The starting design was an antibody Fv set against a DUF6894 domain-containing protein from Methylobacterium, with its heavy chain on a helix and its light chain by the target's N-terminus. None of these binders was made or assayed, so every structure and outcome here is computed.

Target: MSRYFFDVDDDGVVQDDQGVELINLHLARNYAVRVAQDCASRHLSEGRNRSVAVSVRDPAGRRILKISLTCVIEDGASAHPLPR

Starting design: VH: QVQLVQSGAEVKKPGASVKVSCRASGYTFTNYLISWVRQAPGQGLEWMGWIDPFDGYTDYSQKLQGRVTMTTDTSTNTVYMELRTLQSDDTAVYYCARHGFYYIVGSKEGEEMVWGQGTTVTVSS VL: DVVMTQSPLSLPVTLGQPASISCRSSQSFDDDPSQNGFNWFQQGPGQSPRRLIYKLSNRDSGVPDRFSGSGSGTDFTLKISRVEAEDVGVYYCMQSANEQHTFGGGTKVEIK

In silico complex, binder last:
Amino acid sequence: MSRYFFDVDDDGVVQDDQGVELINLHLARNYAVRVAQDCASRHLSEGRNRSVAVSVRDPAGRRILKISLTCVIEDGASAHPLPR
Amino acid sequence: QVQLVQSGAEVKKPGASVKVSCRASGYTFTNYLISWVRQAPGQGLEWMGWIDPFDGYTDYSQKLQGRVTMTTDTSTNTVYMELRTLQSDDTAVYYCARHGFYYIVGSKEGEEMVWGQGTTVTVSS
Amino acid sequence: DVVMTQSPLSLPVTLGQPASISCRSSQSFDDDPSQNGFNWFQQGPGQSPRRLIYKLSNRDSGVPDRFSGSGSGTDFTLKISRVEAEDVGVYYCMQSANEQHTFGGGTKVEIK
């Protein structure tokens, strides 16, 4: 069991001051992906390019991983580089 | 109305395997751990392990490691627990239970733990 | 391997009177396992188990306020302030502070 902190960057950063007790880092990673998916699904109908990031911090405040979900709407006339 | 419905009672001979199903409804299946707990006749509760339906990650009790396998089918919201090389002391009621851990984005209802009805497995020669 | 030792094994109680069940762990939970890793369960005759208390002292949904959990270090207690007839059953403590979750042996509560 460790306490992990999940900062969400979804049109602004919300820092997690409470944290969540999880069995291990594997479950913390799965938790972070679920958080990112939930945030993304709430905003999918907005019809614009969207990025959600969840940063996982340990009790010492160190970011130990980051999950990013990015939706890119690509116009057939566009030559912009797109993230992969 | 979170619900876990388990498969029916089973009678097995020593050395056989059993696979118990636990079908979940009323919530987002991949957001919560499912644990398995068994109870031999007249005995206390024994934790067997858990599975995260998100990616199938498991952890098993050290006592049962090597004999137990937990899997999921996300298309049917079902968890399976298979116990191999059965012996008579594996006779028990087997329960699945959903943990109350989940992320809250916006308001969500509490951390209620929910149990299946139990599945009796009898191992007799 | 965290061993959870309950006492008493059998607890005859009088309706309307208080009751107390003890649980001792073989390992201290001083790094905040008492907030996140200590639980109490109830199992009525012929029923599935039911969680009563999680994170040391939080009642699960629908659990009457006559149930309370407390403790620290290695010593934990479930109290019933006024025993009701429906409280008959077996009570289990359980630690989930590490990856190998363990139950206590149970305390059977029955009406005198």
């Amino acid at each position: 069991m460790s306490r992990y902190f999940f900062d969400v960057d979804d049109d602004g950063v919300v820092q997690d001051d409470q944290g969540v007790e999880l069995i291990n880092l594997h479950l913390a990673r799965n938790y972070a992906v679920r958080v990112a998916q939930d945030c993304a699904s709430r905003h999918l109908s907005e019809g614009r390019n969207r990025s959600v990031a969840v940063s996982v911090r340990d009790p010492a405040g160190r970011r130990i991983l980051k999950i990013s979900l990015t939706c890119v709407i690509e116009d057939g006339a566009s030559a912009h580089p797109l993230p992969r | 109305q979170v619900q876990l419905v388990q498969s029916g009672a089973e009678v097995k001979k020593p050395g056989a395997s059993v696979k118990v199903s636990c079908r979940a409804s009323g919530y987002t299946f991949t957001n919560y751990l499912i644990s398995w707990v068994r109870q031999a006749p007249g005995q206390g509760l024994e934790w067997m392990g858990w599975i995260d339906p998100f990616d199938g990650y498991t952890d098993y009790s050290q006592k049962l490691q090597g004999r137990v396998t937990m899997t999921t089918d996300t298309s049917t919201n079902t968890v399976y627990m298979e116990l191999r090389t059965l012996q008579s002391d594996d006779t028990a009621v087997y329960y699945c239970a959903r943990h109350g851990f989940y992320y809250i984005v916006g308001s969500k209802e509490g951390e209620e733990m929910v149990w299946g009805q139990g599945t009796t497995v009898t191992v007799s020669s | 391997d965290v061993v959870m030792t309950q006492s008493p094994l059998s607890l005859p109680v009088t309706l309307g009177q208080p009751a107390s069940i003890s649980c001792r762990s073989s390992q201290s939970f001083d790094d905040d396992p008492s907030q996140n890793g200590f639980n109490w369960f109830q199992q009525g005759p012929g029923q599935s188990p039911r969680r009563l208390i999680y994170k040391l002292s939080n009642r699960d949904s629908g659990v009457p306020d006559r149930f309370s959990g407390s403790g620290s270090g290695t010593d934990f207690t479930l109290k019933i302030s006024r025993v009701e007839a429906e409280d008959v059953g077996v009570y289990y403590c359980m630690q989930s502070a590490n990856e190998q979750h363990t139950f206590g042996g149970g305390t059977k509560v029955e009406i005198k």

Binder residues carry H: or L: for the heavy or light chain, target residues have no prefix, and numbering is sequential along each chain.

CDR-H2 did much of the work on the helix. H:Trp50 lay against Ile23 and Leu27, H:Phe54 against Asn30, Val33 and Arg34, and H:Tyr57 against His26. H:Asp52 hydrogen-bonded to Asn30 and formed a salt bridge with Arg34, while H:Asp55 hydrogen-bonded to His26 and Asn30. H:Leu33 also met Leu27, and CDR-H3 reached Tyr31, Val35 and Asp38. The light chain made hydrogen bonds from L:Asn36 to Glu21, from L:Glu99 to Asn24, and between the backbones of L:Ala97 and Met1.

The first design combined H:Thr30 to Phe, H:Asp55 to Ser and H:Gly106 to Trp. The threonine had grazed Arg34, the aspartate had bonded to His26 and Asn30, and the glycine had no lasting contact. With these mutations, the binder was predicted to bind less readily than the start, which remained the running best. No reliable pose emerged. Losing the aspartate's hydrogen bonds could have hurt, but so could either bulky ring.

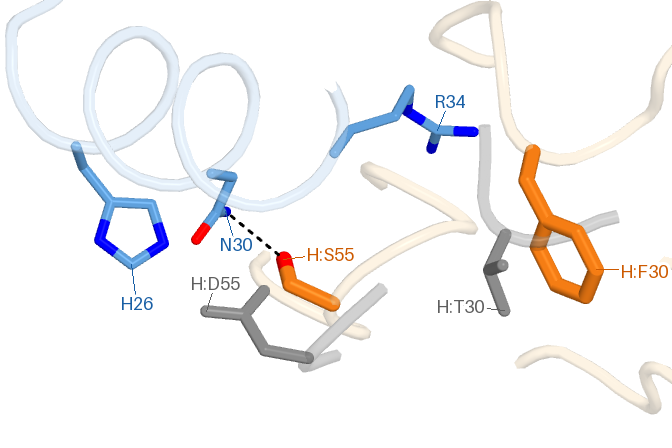
H:Asp55 to Ser and H:Thr30 to Phe near His26, Asn30 and Arg34, with old side chains gray, new ones orange and target residues blue. Only one of the repeated predictions is pictured each time, with dashes for its possible hydrogen bonds; a bond that most other predictions lack is treated as absent in the text.

Next came L:Glu99 to Lys, at the residue that hydrogen-bonded to Asn24. My read of the prediction was a probable loss in affinity, and the mutation was dropped. The complex could not be placed with confidence. Lysine reverses the charge and cannot accept a hydrogen bond as glutamate does, and either difference might have mattered.

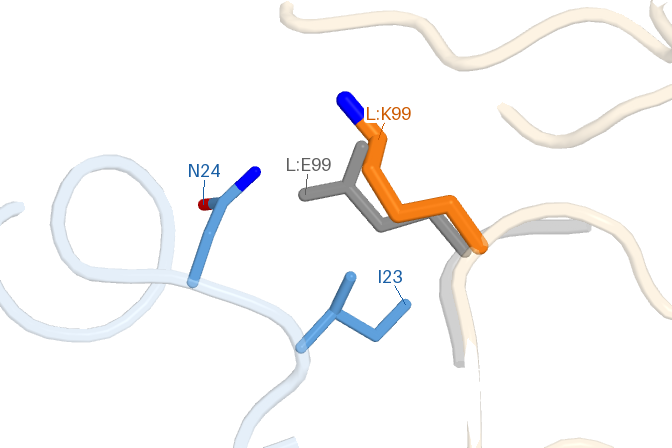
L:Glu99 to Lys beside Ile23 and Asn24, with the variant laid onto the earlier pose.

H:Phe54 to Leu changed the ring resting on Asn30, Val33 and Arg34. Predicted binding was better than that of the running best, and this design took its place. Leucine kept the same partners, and across the interface L:Pro33 now packed against Met1, Ser2 and Glu21. The smaller hydrophobic side chain may have fitted the helix more comfortably and let the whole Fv settle.

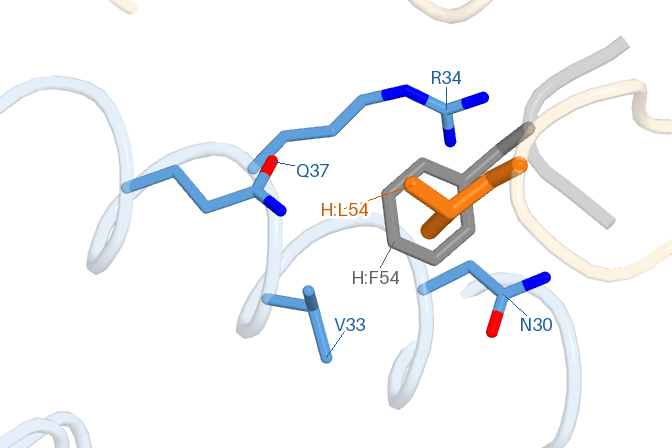
H:Phe54 to Leu among Asn30, Val33, Arg34 and Gln37.

H:Tyr57 to Arg replaced the ring that lay against His26. Its modelled effect was to reduce binding sharply, so the running best stood. There was no trustworthy pose to inspect. I suspect that histidine needed a broad aromatic face to rest on, for which a flexible, charged side chain was a poor substitute.

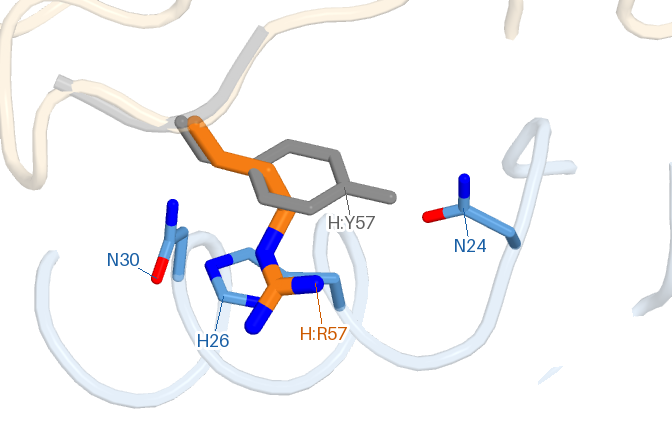
H:Tyr57 to Arg near Asn24, His26 and Asn30, overlaid on the earlier pose.

L:Asn36 to His altered a residue that both packed against Glu21 and hydrogen-bonded to it. The binder was predicted to bind about as before, and the mutation was not kept. Histidine reproduced both interactions, plausibly because its ring can donate a hydrogen bond much as an amide does. Elsewhere, H:Phe101 picked up Leu27 and H:Tyr103 let go of Tyr31.

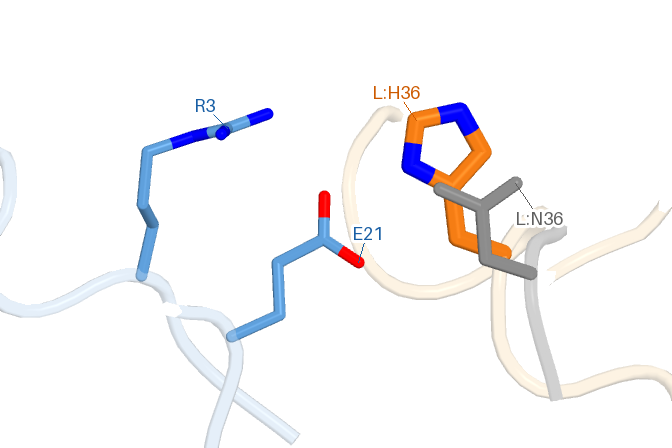
L:Asn36 to His beside Arg3 and Glu21.

The next design joined H:Gly100 to Tyr, H:Val105 to Ile and L:Pro33 to Phe. The glycine had no stable partner, the valine lay on Tyr31 and Val35 in the running best, and the proline met Met1, Ser2 and Glu21. I read the computed result as probably no real difference, and none of these was carried forward. The new tyrosine reached Arg34, the isoleucine kept only Val35, and the phenylalanine found no steady hold. L:Ser34 gained a hydrogen bond to Glu21, L:Asp32 drew away from that like charge, and H:Tyr103 lost Tyr31. Gains and losses may have cancelled.

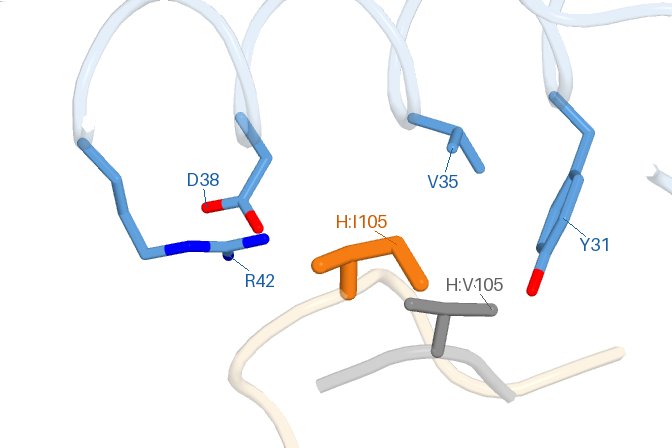
H:Val105 to Ile near Tyr31, Val35, Asp38 and Arg42.

H:Val105 to Trp put a much larger side chain where valine touched Tyr31 and Val35. Predicted binding was on par with the running best, which was retained. Tryptophan made no persistent contact, and H:Tyr103 again left Tyr31. Since those losses cost so little, this part of CDR-H3 probably contributed only weakly.

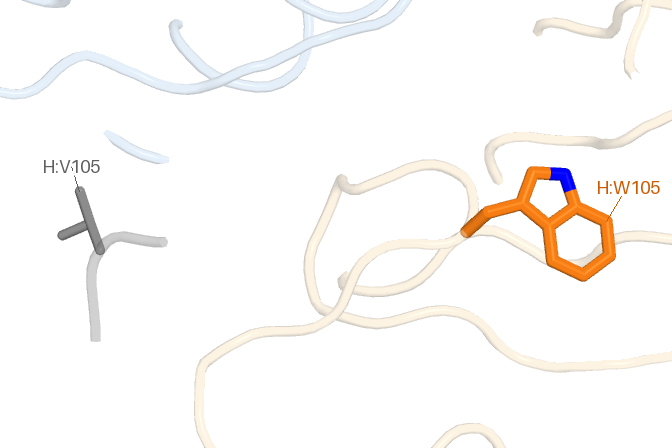
H:Val105 to Trp, with the old binder laid onto the new pose and no target residue close enough to draw.

H:Trp50 to Phe, H:Asp52 to Asn and H:Tyr103 to Met came together. The tryptophan had covered Ile23 and Leu27, the aspartate had bonded to Asn30 and Arg34, and the tyrosine had lain against Tyr31 and Arg34. The variant was computed to reduce binding greatly and was discarded. It gave no dependable pose. Shrinking a hydrophobic cover and neutralizing a salt bridge were both plausible causes, though no single mutation could be blamed.

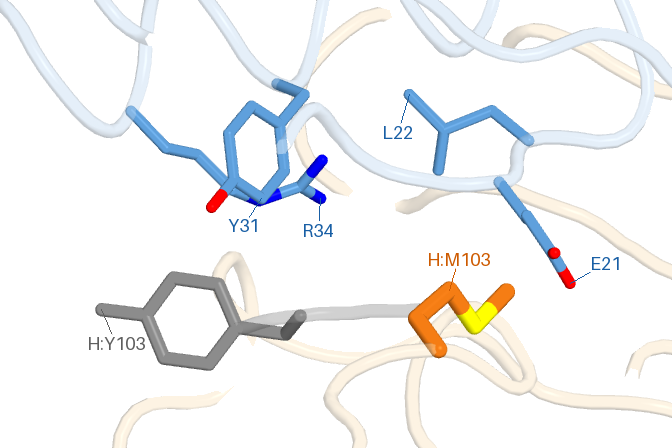
H:Tyr103 to Met near Glu21, Leu22, Tyr31 and Arg34, overlaid on the earlier pose.

Another design combined H:Asn31 to Glu, H:Trp50 to Ile and H:Tyr57 to Asn. The asparagine had only brushed Arg34, whereas the two rings had packed against Ile23, Leu27 and His26. The binder was now predicted to bind far less readily, leaving the running best unchanged. Its placement was uncertain. Removing both aromatics probably stripped much of the packing from the start of the helix, but their shares could not be separated from each other or from the glutamate's.

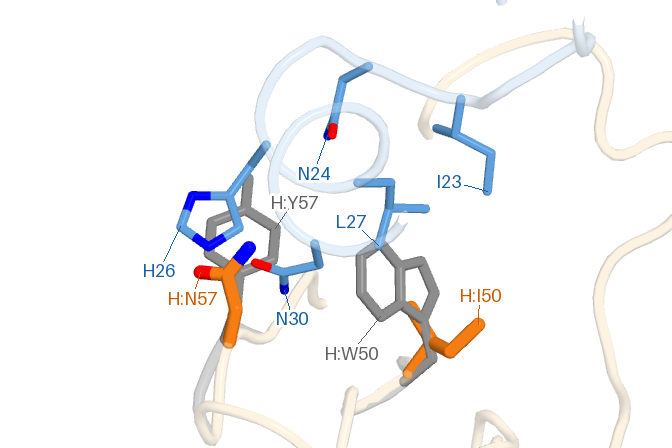
H:Tyr57 to Asn and H:Trp50 to Ile around Ile23, Asn24, His26, Leu27 and Asn30, overlaid on the earlier pose.

H:Tyr57 to Gln changed only the ring on His26. My read was a large predicted loss in affinity, and the tyrosine stayed. Again no convincing pose formed. Neutral glutamine fared much like arginine, which suggested that the missing ring mattered more than any added charge.

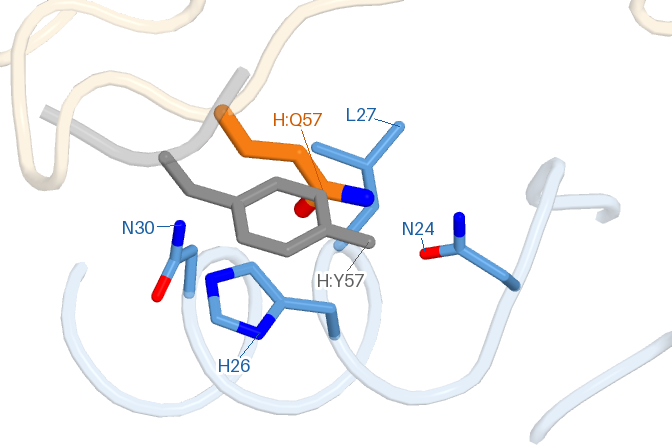
H:Tyr57 to Gln near Asn24, His26, Leu27 and Asn30.

H:Ile104 to Gly removed a side chain that just skimmed Tyr31. Modelled binding was level with the running best, so the mutation was set aside. Glycine had no steady contact, while H:Phe101 gained Tyr31 and Arg34, L:Pro33 lost Met1, and L:Asp32 moved off Glu21. The isoleucine had apparently added little.

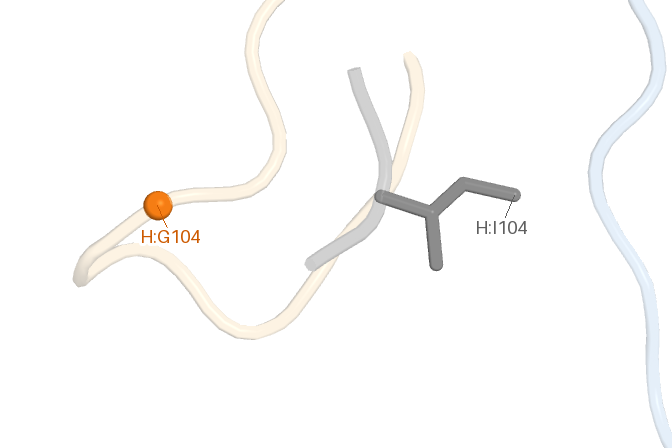
H:Ile104 to Gly, with the old binder laid onto the new pose and no target residue within drawing range.

H:Asn31 to Gly trimmed a residue in slight contact with Arg34. It did essentially nothing to predicted binding and was not adopted. Glycine still grazed Arg34, H:Phe101 gained Tyr31 and Arg34, and L:Pro33 lost Glu21. The amide was probably dispensable.

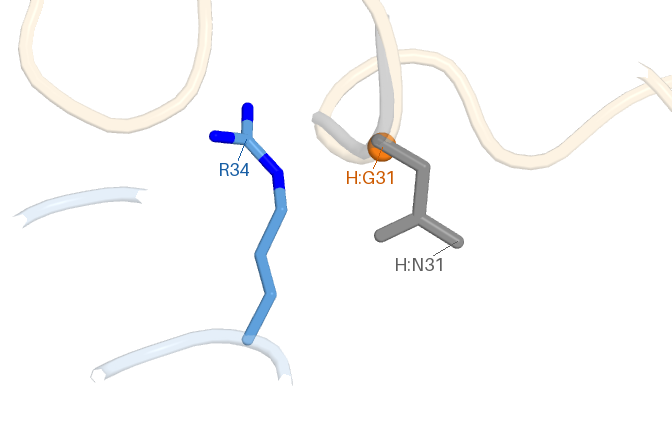
H:Asn31 to Gly beside Arg34.

L:Pro33 to Val changed the CDR-L1 residue lying against Met1, Ser2 and Glu21. The binder was predicted to bind more readily, and this became the running best. Valine kept those partners and added Arg3. L:Lys55 formed a salt bridge with Glu21, L:Asp32 moved away from that carboxylate, and H:Phe101 packed against Tyr31 and Arg34. A compact branched residue seemed to fit where phenylalanine had found no hold, and releasing proline's backbone constraint may have helped. H:Tyr103 lost Tyr31 and L:Glu99 lost its bond to Asn24, so that bond alone hardly explained the earlier lysine result.

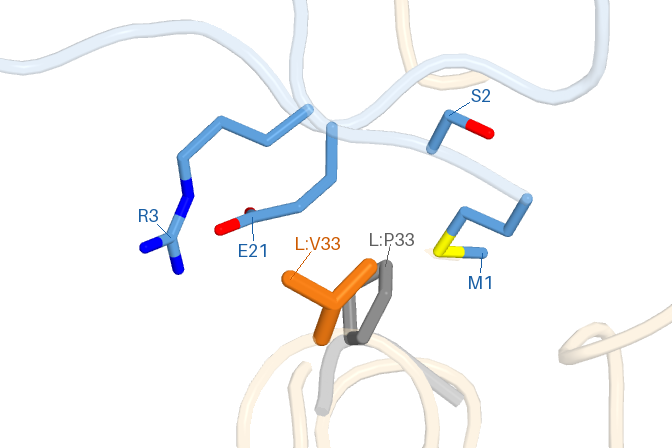
L:Pro33 to Val against Met1, Ser2, Arg3 and Glu21.

L:Asn36 to His was then made in this background, where the asparagine only brushed Arg3 and Glu21. I read the prediction as no real change in affinity, and the running best held. Histidine packed against Glu21 and hydrogen-bonded to it, but L:Asp32 came close to Glu21 again. That repulsion may have offset the new bond.

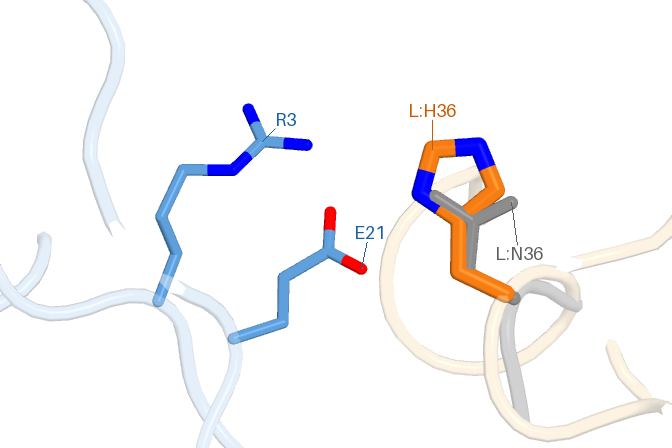
L:Asn36 to His in the L:Val33 background, near Arg3 and Glu21.

The following design combined H:Ile104 to Lys, H:Glu109 to Asp and L:Asn36 to His. Neither heavy-chain residue had a steady contact, and the asparagine lightly touched Arg3 and Glu21. Predicted binding was better than that of the running best, and all three mutations were carried forward. Lysine packed against Val20, histidine engaged Glu21 as before, and the aspartate stayed clear of the target. H:Phe101 gained Leu22 and Leu27, and H:Tyr102 gained Leu22, although the L:Lys55 salt bridge went. The likely benefit was CDR-H3 settling onto the hydrophobic patch between strand and helix. Histidine alone had made little difference, so the heavy-chain changes were probably needed, singly or together.

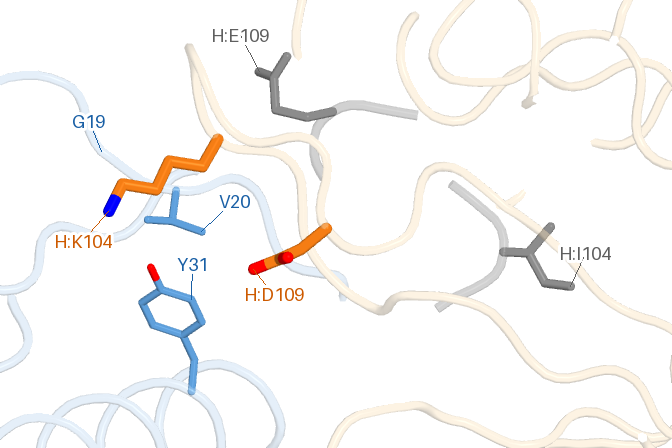
H:Ile104 to Lys and H:Glu109 to Asp, with Gly19, Val20 and Tyr31 drawn and the old binder laid onto the new pose.

H:Asp55 to Ser changed a residue that hydrogen-bonded to His26 and Asn30 and by now also formed a salt bridge with Arg29. The mutation reduced predicted binding, and the aspartate stayed. Serine kept only the His26 bond, while H:Asp52 lost its packing on Leu27 and H:Leu54 lost Val33. A short, neutral hydroxyl apparently could not replace a carboxylate linking these helix residues, which also fitted the first design's result.

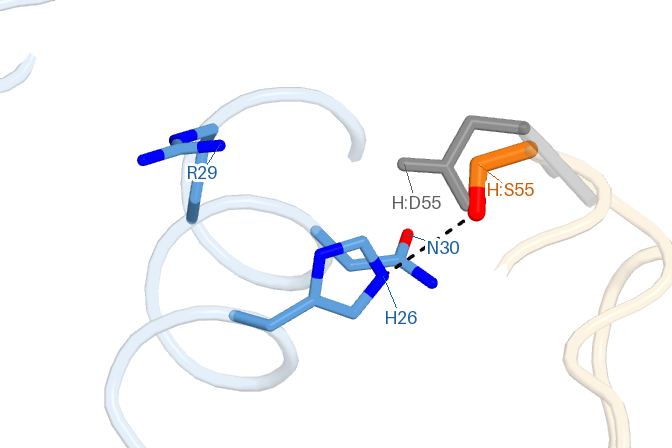
H:Asp55 to Ser beside His26, Arg29 and Asn30.

The overall best therefore carried H:Phe54 to Leu, H:Ile104 to Lys, H:Glu109 to Asp, L:Pro33 to Val and L:Asn36 to His. It was predicted to bind far better than the start, with a confidently modelled interface.

Final design: VH: QVQLVQSGAEVKKPGASVKVSCRASGYTFTNYLISWVRQAPGQGLEWMGWIDPLDGYTDYSQKLQGRVTMTTDTSTNTVYMELRTLQSDDTAVYYCARHGFYYKVGSKDGEEMVWGQGTTVTVSS VL: DVVMTQSPLSLPVTLGQPASISCRSSQSFDDDVSQHGFNWFQQGPGQSPRRLIYKLSNRDSGVPDRFSGSGSGTDFTLKISRVEAEDVGVYYCMQSANEQHTFGGGTKVEIK

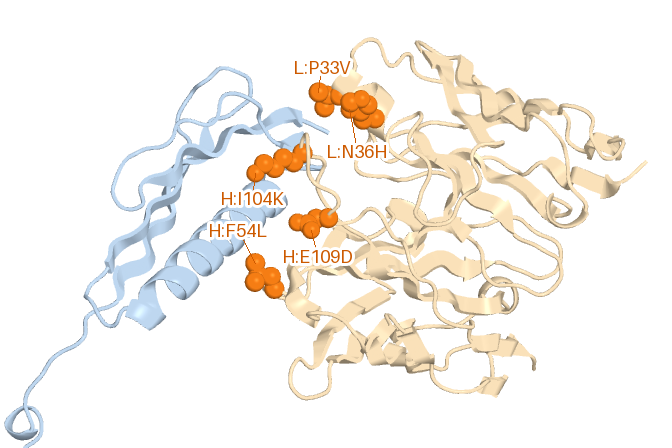
The whole final complex, with the target pale blue, the binder pale orange and the side chains that differ from the start as orange spheres.

On the helix, the predictions favored an aromatic ring at H:57 against His26, leucine over phenylalanine at H:54, and a carboxylate at H:55 for His26, Arg29 and Asn30. H:Trp50 on Leu27 and H:Asp52 on Asn30 and Arg34 also looked worth keeping, though they were only changed in combinations. On the neighboring strands, the favored design had a compact hydrophobic residue at L:33 against the N-terminus and a hydrogen-bond donor at L:36 for Glu21. Its CDR-H3 aromatics covered Val20, Leu22, Leu27 and Tyr31, and H:Tyr103 made a backbone hydrogen bond with Glu21. Extra bulk at H:105 and trimming at H:31 or H:104 bought nothing. The predictions argued against lysine in place of L:Glu99, which again met Asn24 in the final model, against serine at H:55, and most strongly against trading H:Tyr57 for a flexible polar side chain.